The target is a DUF465 domain-containing protein from Alphaproteobacteria, and the sequence used here may represent a single domain of it.

Target sequence: MTRKSPDEKIMKPYLRKLMREHRNLNRLIDTSKSALAREDLKAMKRLRLRLKDKIVALQRHYYGRGLAG

Starting binder, a nanobody (VHH): EVQLVESGGGLVQPGGSLRLSCAASGFRIIDYVASWVRQAPGKGLEWIGRIFNSLNIEYNPSLKSLVTISRDNSKNTLYLQMNSLRAEDTATYYCAKSFIVFGDPSGFGELDYWGQGTTVTVSS

The predicted pose of the binder on its target:
């Protein structure tokens, strides 16, 4: 029996998209440090944190202790 | 409570200009990617553009010459300036928010909250 669930087929591409977003946002933050106002840079970092939290939550849902009811 | 409220729509003559506003509450507009999307009567959704900050603004190439997106963080408000309007620009205009910066802009399912829209009619 596979470890995949029907939700994994749909959510795995979405999780990969979010991980790519996080990587690209990291690069944007790094290349924007000297060009953005401090408040804008802080906002980008807050977005990165929220994105990471979402990624971790999805990883725990699908790969942590398995599917919980 | 998250809210996005569009305003500024109305009747305008061809060749005219109009500025739409989107007032955000319940969150800070600076913290998200904000988008403009429109829907003409009987048509599908059309992405107009999105803004994350002054260095990260992206437009639909077919509309880029007609629109400008800006943001006033102190008023927590997003703007859409439209110029040289034509009948084909008649539509309901929506603002929306996302935390996705680089995703496919035509993937509207990634917009996690939408305003109710403001209607623009371009007619003689």
């Amino acid at each position: 029996m596979t470890r995949k669930s029907p939700d994994e087929k749909i959510m795995k591409p979405y999780l990969r998209k979010l991980m790519r977003e996080h990587r690209n946002l990291n690069r944007l933050i790094d290349t924007s440090k000297s060009a953005l106002a401090r408040e804008d840079l802080k906002a980008m970092k807050r977005l990165r944190l929220r994105l990471k939290d979402k990624i971790v939550a999805l990883q725990r849902h699908y790969y942590g202790r398995g599917l919980a009811g | 409570e998250v809210q996005l409220v569009e305003s500024g729509g109305g009747l305008v003559q061809p060749g005219g200009s109009l500025r739409l506003s989107c007032a955000a509450s319940g969150f800070r507009i600076i913290d998200y990617v904000a988008s403009w999307v429109r829907q003409a009567p009987g048509k599908g959704l059309e992405w107009i553009g999105r803004i994350f900050n002054s260095l990260n603004i992206e437009y639909n190439p077919s509309l880029k010459s007609l629109v400008t997106i800006s943001r006033d963080n102190s008023k927590n408000t997003l703007y859409l300036q439209m110029n040289s309007l034509r009948a084909e620009d008649t539509a309901t205009y929506y603002c929306a928010k996302s935390f996705i910066v680089f995703g496919d802009p035509s993937g509207f399912g990634e917009l996690d909250y939408w305003g109710q829209g403001t209607t623009v009619t371009v007619s003689s």

The site spans two helical stretches of the target and the loop residue L36. It combines hydrophobic side chains, including L25, L28, M44 and L47, with basic K17, R46, R50 and K54 and acidic E21, E39 and D40. Numbering is sequential along each chain and follows no antibody scheme.

All structures are predicted, and each outcome rests on a computed assessment of the interface, not on a measurement. Each mutant is compared with the parent sequence, meaning the best design up to that point.

## Mutant 1: I100N

The CDR3 substitution I100N is predicted to be strongly deleterious. In the parent sequence, I100 rests against target E21, whereas the mutant cannot be placed reliably on the target. Asparagine is similar in size but polar, so the nonpolar surface of isoleucine may be needed for this contact or for the shape of the loop.

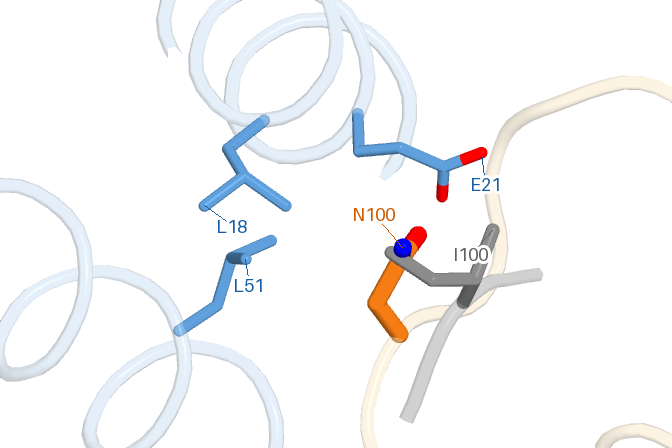
I100N overlaid on the parent pose near target L18, E21 and L51, with the old side chain in gray, the new one in orange and target residues in blue. Throughout, dashed lines are the polar contacts of just the one model drawn; some don't hold up in repeat predictions, and the text doesn't count them.

## Mutant 2: G107D

With G107D in CDR3, the nanobody is a better predicted binder. Glycine makes no consistent target contact, while aspartate forms a salt bridge with target K17, already the partner of binder E110. Binder F52 also gains contact with target L25. The added charge pair plausibly explains the improvement, and G107D is carried forward.

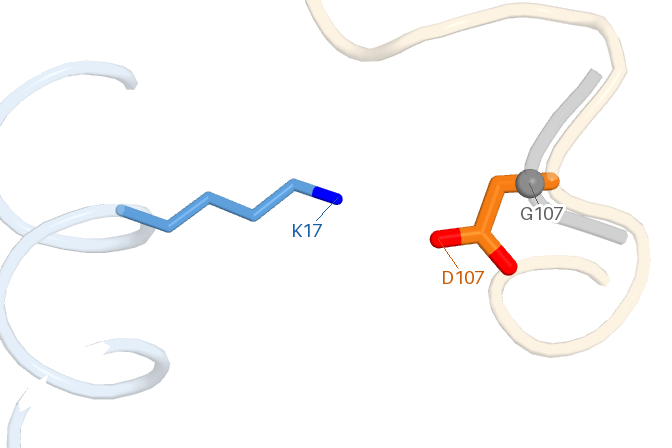
G107D shown with target K17.

## Mutant 3: I100R

The I100R mutant ranks far lower than the parent sequence. Arginine could in principle pair with target E21, which the CDR3 isoleucine touches, but no dependable pose emerges. Together with I100N, this suggests that the position needs compact hydrophobic packing despite its acidic neighbor.

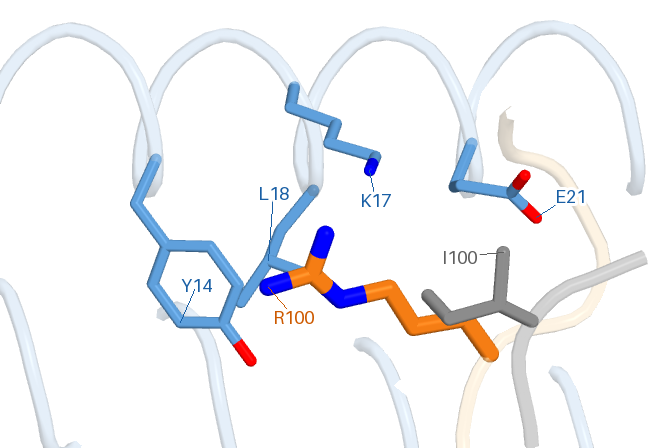
I100R overlaid on the parent pose beside target Y14, K17, L18 and E21.

## Mutant 4: E110Q

E110Q, in CDR3, is predicted to be neutral. The salt bridge from glutamate to target K17 gives way to a marginal contact from the uncharged amide. Binder D107 may compensate by supplying its own negative charge to that lysine. The parent sequence keeps E110.

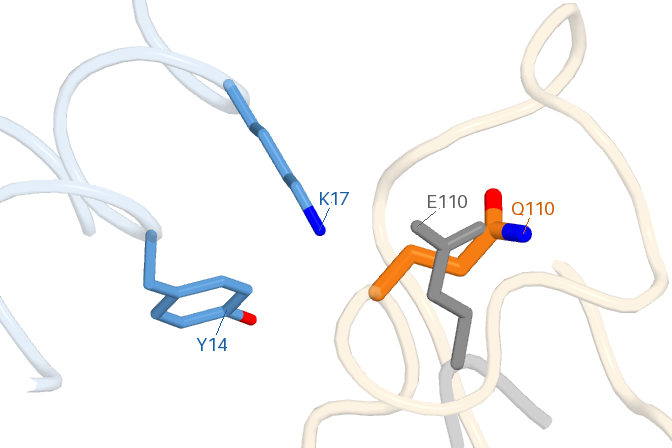
E110Q shown with target Y14 and K17.

## Mutant 5: R28E and L55V

Combining R28E in CDR1 with L55V in CDR2 leaves the ranking about the same. Binder R28 lies near the like-charged target R46, and glutamate removes that apposition without finding a stable partner. The shorter V55 keeps target L36 but loses A35, and binder I30 loses contact with target D40. The effects may be small or may cancel, and neither substitution is retained.

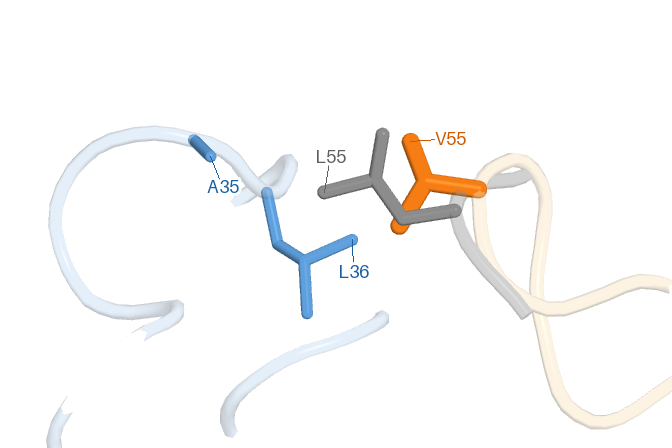
L55V beside target A35 and L36.

## Mutant 6: D31N and Y32L

The CDR1 pair D31N and Y32L is computed to be highly unfavorable. Binder D31 normally forms a salt bridge with target R46 and a backbone hydrogen bond with target R50, against which binder Y32 also lies. The mutant has no reliable pose. Loss of the charge, the aromatic ring or both could be responsible.

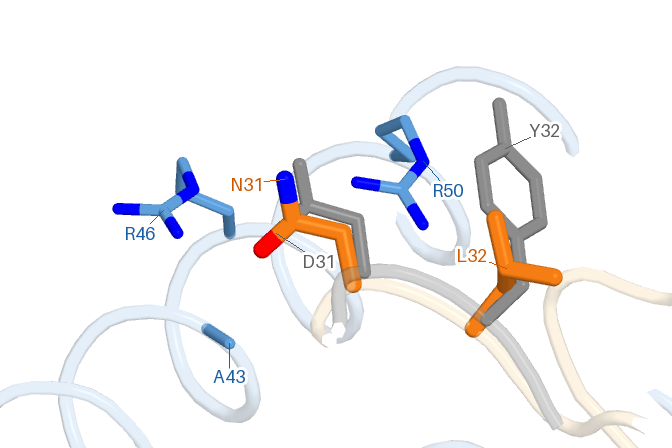
D31N and Y32L overlaid on the parent pose near target A43, R46 and R50.

## Mutant 7: R28Q and F99D

Together, R28Q in CDR1 and F99D in CDR3 are expected to hurt substantially. In the parent sequence, R28 is close to target R46, and F99 lies against target L18, L51 and K54. The mutant's placement is too uncertain for new contacts to be assigned, and this result alone cannot implicate either substitution.

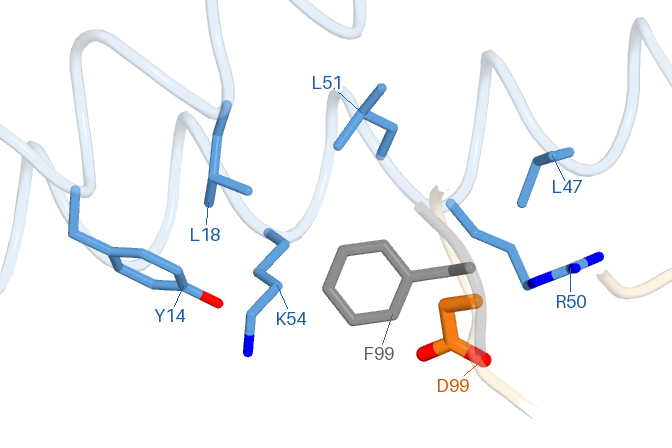
F99D overlaid on the parent pose among target Y14, L18, L47, R50, L51 and K54.

## Mutant 8: F52Y and S54M

The CDR2 mutant carrying F52Y and S54M is a much poorer predicted binder. Binder F52 sits in a hydrophobic patch of target L25, L28, M44 and L47, while binder S54 only grazes target L36. A hydroxyl may be costly to bury in that patch, or methionine may crowd the interface. With no trustworthy pose and two simultaneous changes, the cause remains open.

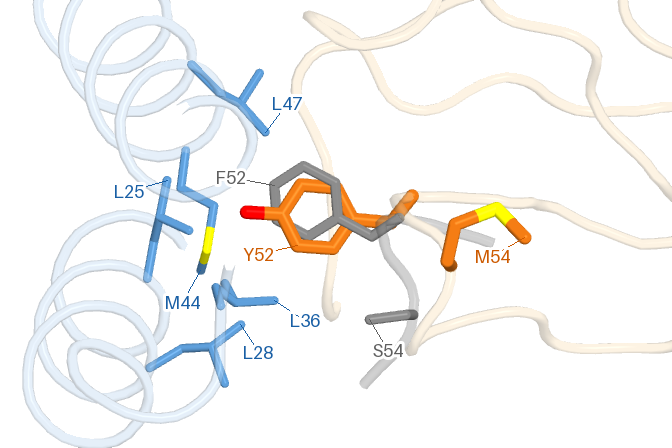
F52Y and S54M with target L25, L28, L36, M44 and L47.

## Mutant 9: I30E

A large deleterious effect is predicted for I30E in CDR1. Isoleucine contacts target E39, D40 and A43, and the glutamate mutant has no well-defined binding mode. Repulsion between the new carboxylate and these two target acids is a likely cause, perhaps compounded by lost nonpolar packing.

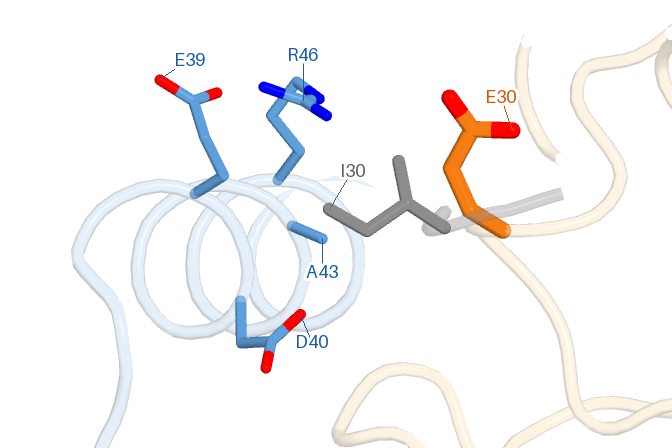
I30E near target E39, D40, A43 and R46.

## Mutant 10: D31Y

D31Y, in CDR1, ranks far below the parent sequence. Aspartate links the loop to target R46 and R50, and with tyrosine the complex is no longer modelled with confidence. A bulky, neutral ring cannot reproduce the salt bridge, which suggests that charge or size matters here even with binder Y32 intact.

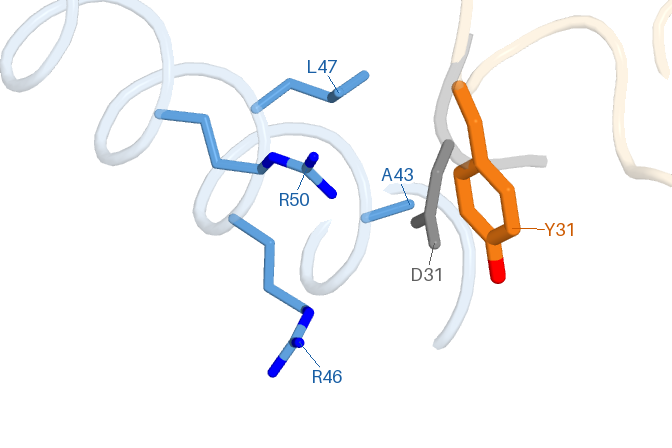
D31Y near target A43, R46, L47 and R50.

## Mutant 11: V101P

The CDR3 substitution V101P is expected neither to help nor to hurt. Valine makes a backbone hydrogen bond to target E21, whereas proline, which lacks an amide hydrogen, leans on target L47 instead. The new packing may offset the lost bond. V101 stays in the parent sequence.

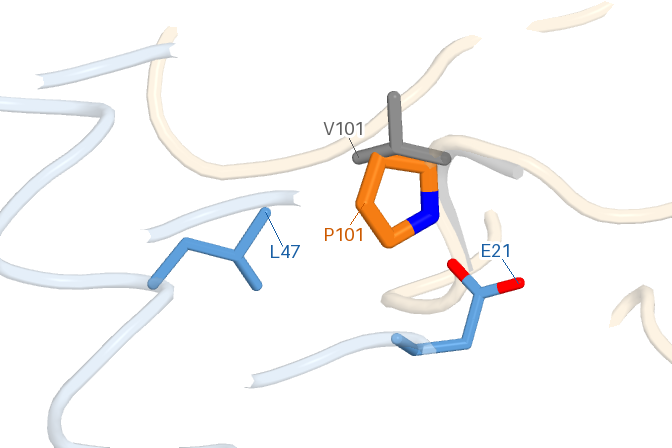
V101P with target E21 and L47.

## Mutant 12: F99D

On its own, F99D is predicted to be beneficial, and it joins G107D in the parent sequence. This CDR3 position gives up aromatic packing against target L18, L51 and K54 for salt bridges with target R50 and K54 and a contact with L47. Charge complementarity appears to suit this basic stretch better than a large ring does.

Mutant 7 differs from this one only by R28Q, yet ranks far lower. The contacts do not explain that gap.

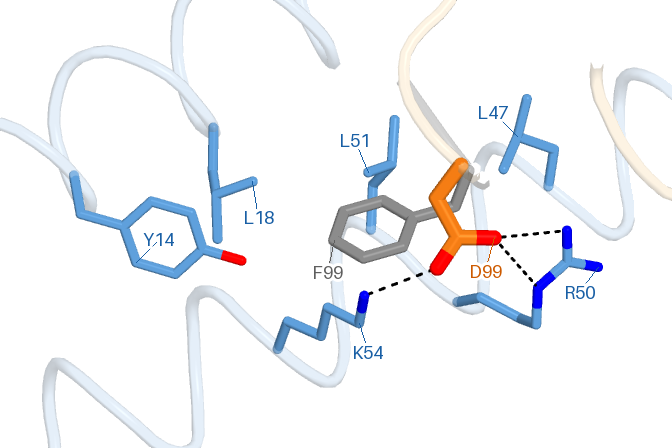
F99D among target Y14, L18, L47, R50, L51 and K54.

## Mutant 13: D31T

Introducing D31T into CDR1 is computed to be strongly unfavorable. The parent sequence engages target R46 and R50 through D31, but the mutant yields no convincing pose. Threonine is small, so bulk alone is an unlikely explanation. D31N, D31Y and D31T all remove the negative charge, pointing to the salt bridge with target R46 as the important feature.

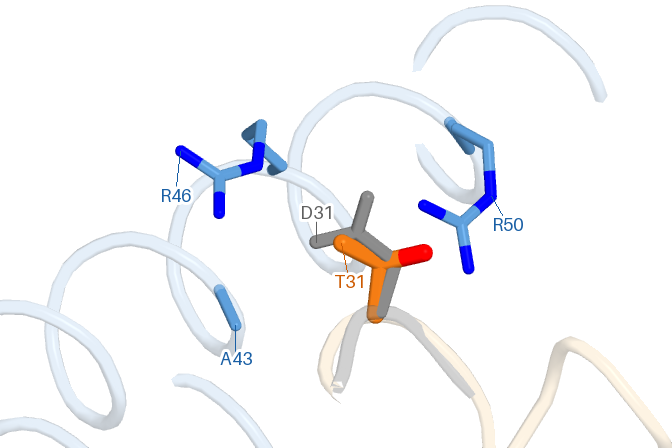
D31T overlaid on the parent pose beside target A43, R46 and R50.

## Mutant 14: F52L and E110D

The mutant with F52L in CDR2 and E110D in CDR3 ranks higher and becomes the parent sequence. Where F52 contacts target L25, M44 and L47, the smaller leucine keeps only M44. Binder D110 preserves the salt bridge to target K17 with a shorter side chain. Both substitutions conserve chemical character, but no new contact accounts for the gain, and neither can be credited separately.

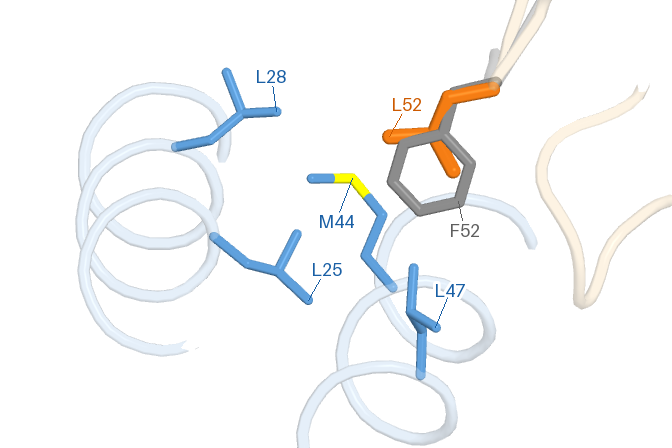
F52L with target L25, L28, M44 and L47.

## Mutant 15: N56S

N56S in CDR2 gives a comparable predicted binder and is not adopted. Asparagine rests on target L28, while the shorter serine has no persistent target contact. That interaction therefore seems to contribute little.

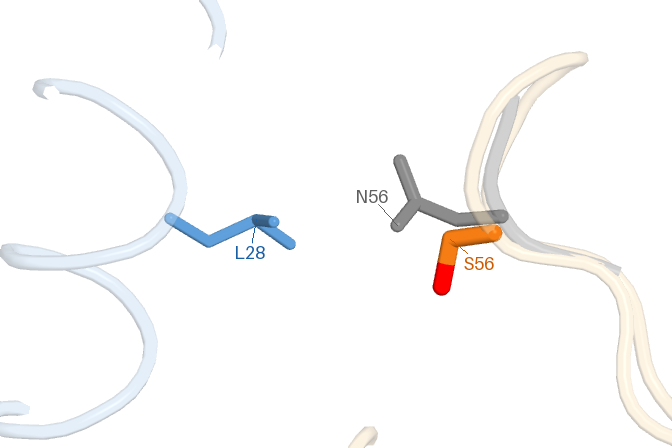
N56S beside target L28.

## Mutant 16: D99W and D107Y

The CDR3 substitutions D99W and D107Y are jointly expected to hurt. Tryptophan lies against target L47, R50 and L51 but forfeits the salt bridges to R50 and K54. Tyrosine merely brushes target K17, replacing another salt bridge. Elsewhere, binder I100 gains contact with target K17, and binder I30 loses target D40. The added packing apparently fails to make up for the charge pairs, although each substitution's share is unknown.

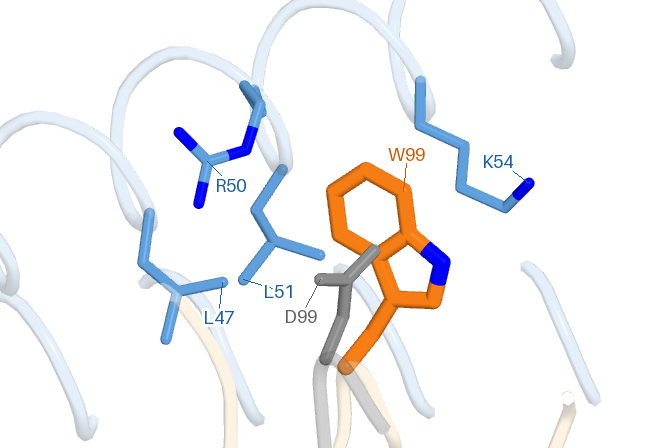
D99W among target L47, R50, L51 and K54.

## Mutant 17: I30H and G103R

Pairing I30H in CDR1 with G103R in CDR3 produces a poorer predicted binder. The packing of I30 against target E39, D40 and A43 is replaced by glancing histidine contacts with E39, A43 and R46. Binder R103 only skims target E21, losing the backbone hydrogen bond made by glycine. Either loosened contact could underlie the decline.

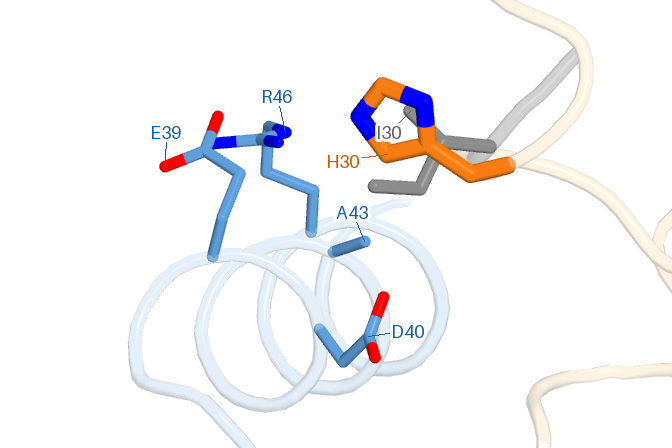
I30H near target E39, D40, A43 and R46.

## Mutant 18: R28T

R28T in CDR1 is computed to be neutral and is not kept. Threonine removes the positive charge near target R46 but makes no lasting contact, and binder I30 again loses target D40. As in the mutant containing R28E, relieving the apparent repulsion brings no net gain.

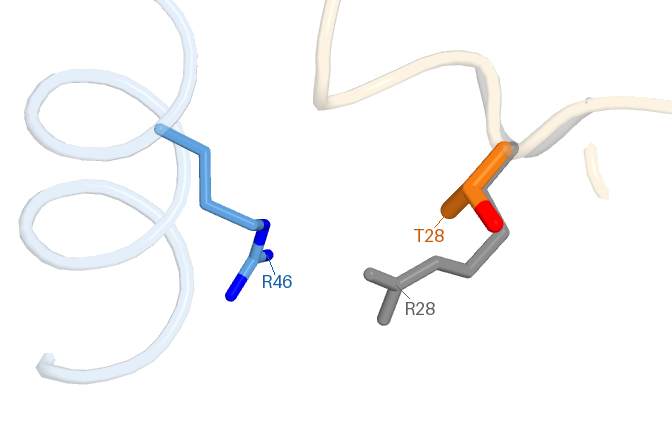
R28T beside target R46.

## Final design and interface preferences

The best design is mutant 14, which carries F52L, F99D, G107D and E110D. It ranks far higher than the starting nanobody, and its interface is predicted with confidence.

Final sequence: EVQLVESGGGLVQPGGSLRLSCAASGFRIIDYVASWVRQAPGKGLEWIGRILNSLNIEYNPSLKSLVTISRDNSKNTLYLQMNSLRAEDTATYYCAKSDIVFGDPSDFGDLDYWGQGTTVTVSS

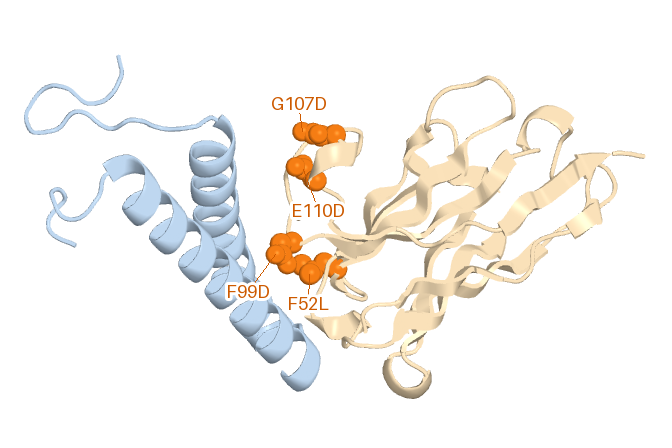
The final complex, with the target in pale blue, the binder in pale orange and side chains that differ from the start as orange spheres.

The predictions favor acidic binder side chains opposite the target's basic residues. Binder D31 pairs with target R46, binder D99 with target R50 and K54, and binder D107 and D110 with target K17. The charge at position 110 appears dispensable when D107 is present.

Near the target's acidic residues, the favored contacts are mostly packing and backbone hydrogen bonds. Binder I30 lies against target E39, D40 and A43, and binder I100 against target E21, which also bonds to the backbone of binder residues 101 to 103. Binder position 52 appears to suit a nonpolar side chain facing target M44, and leucine suffices. Binder F102, against target N24, L25 and L28, and framework R71, paired with target D40, also belong to the modelled interface, though neither is varied here.

The predictions argue against removing the acid at binder position 31, placing polar or charged residues at 30 or 100, and exchanging both D99 and D107 for aromatics. Y32L, F52Y, S54M and G103R are suspect, but appear only in double mutants. Positions 55, 56 and 101 tolerate the substitutions tried without predicted gain, as does position 28, apart from the unexplained penalty for R28Q alongside F99D.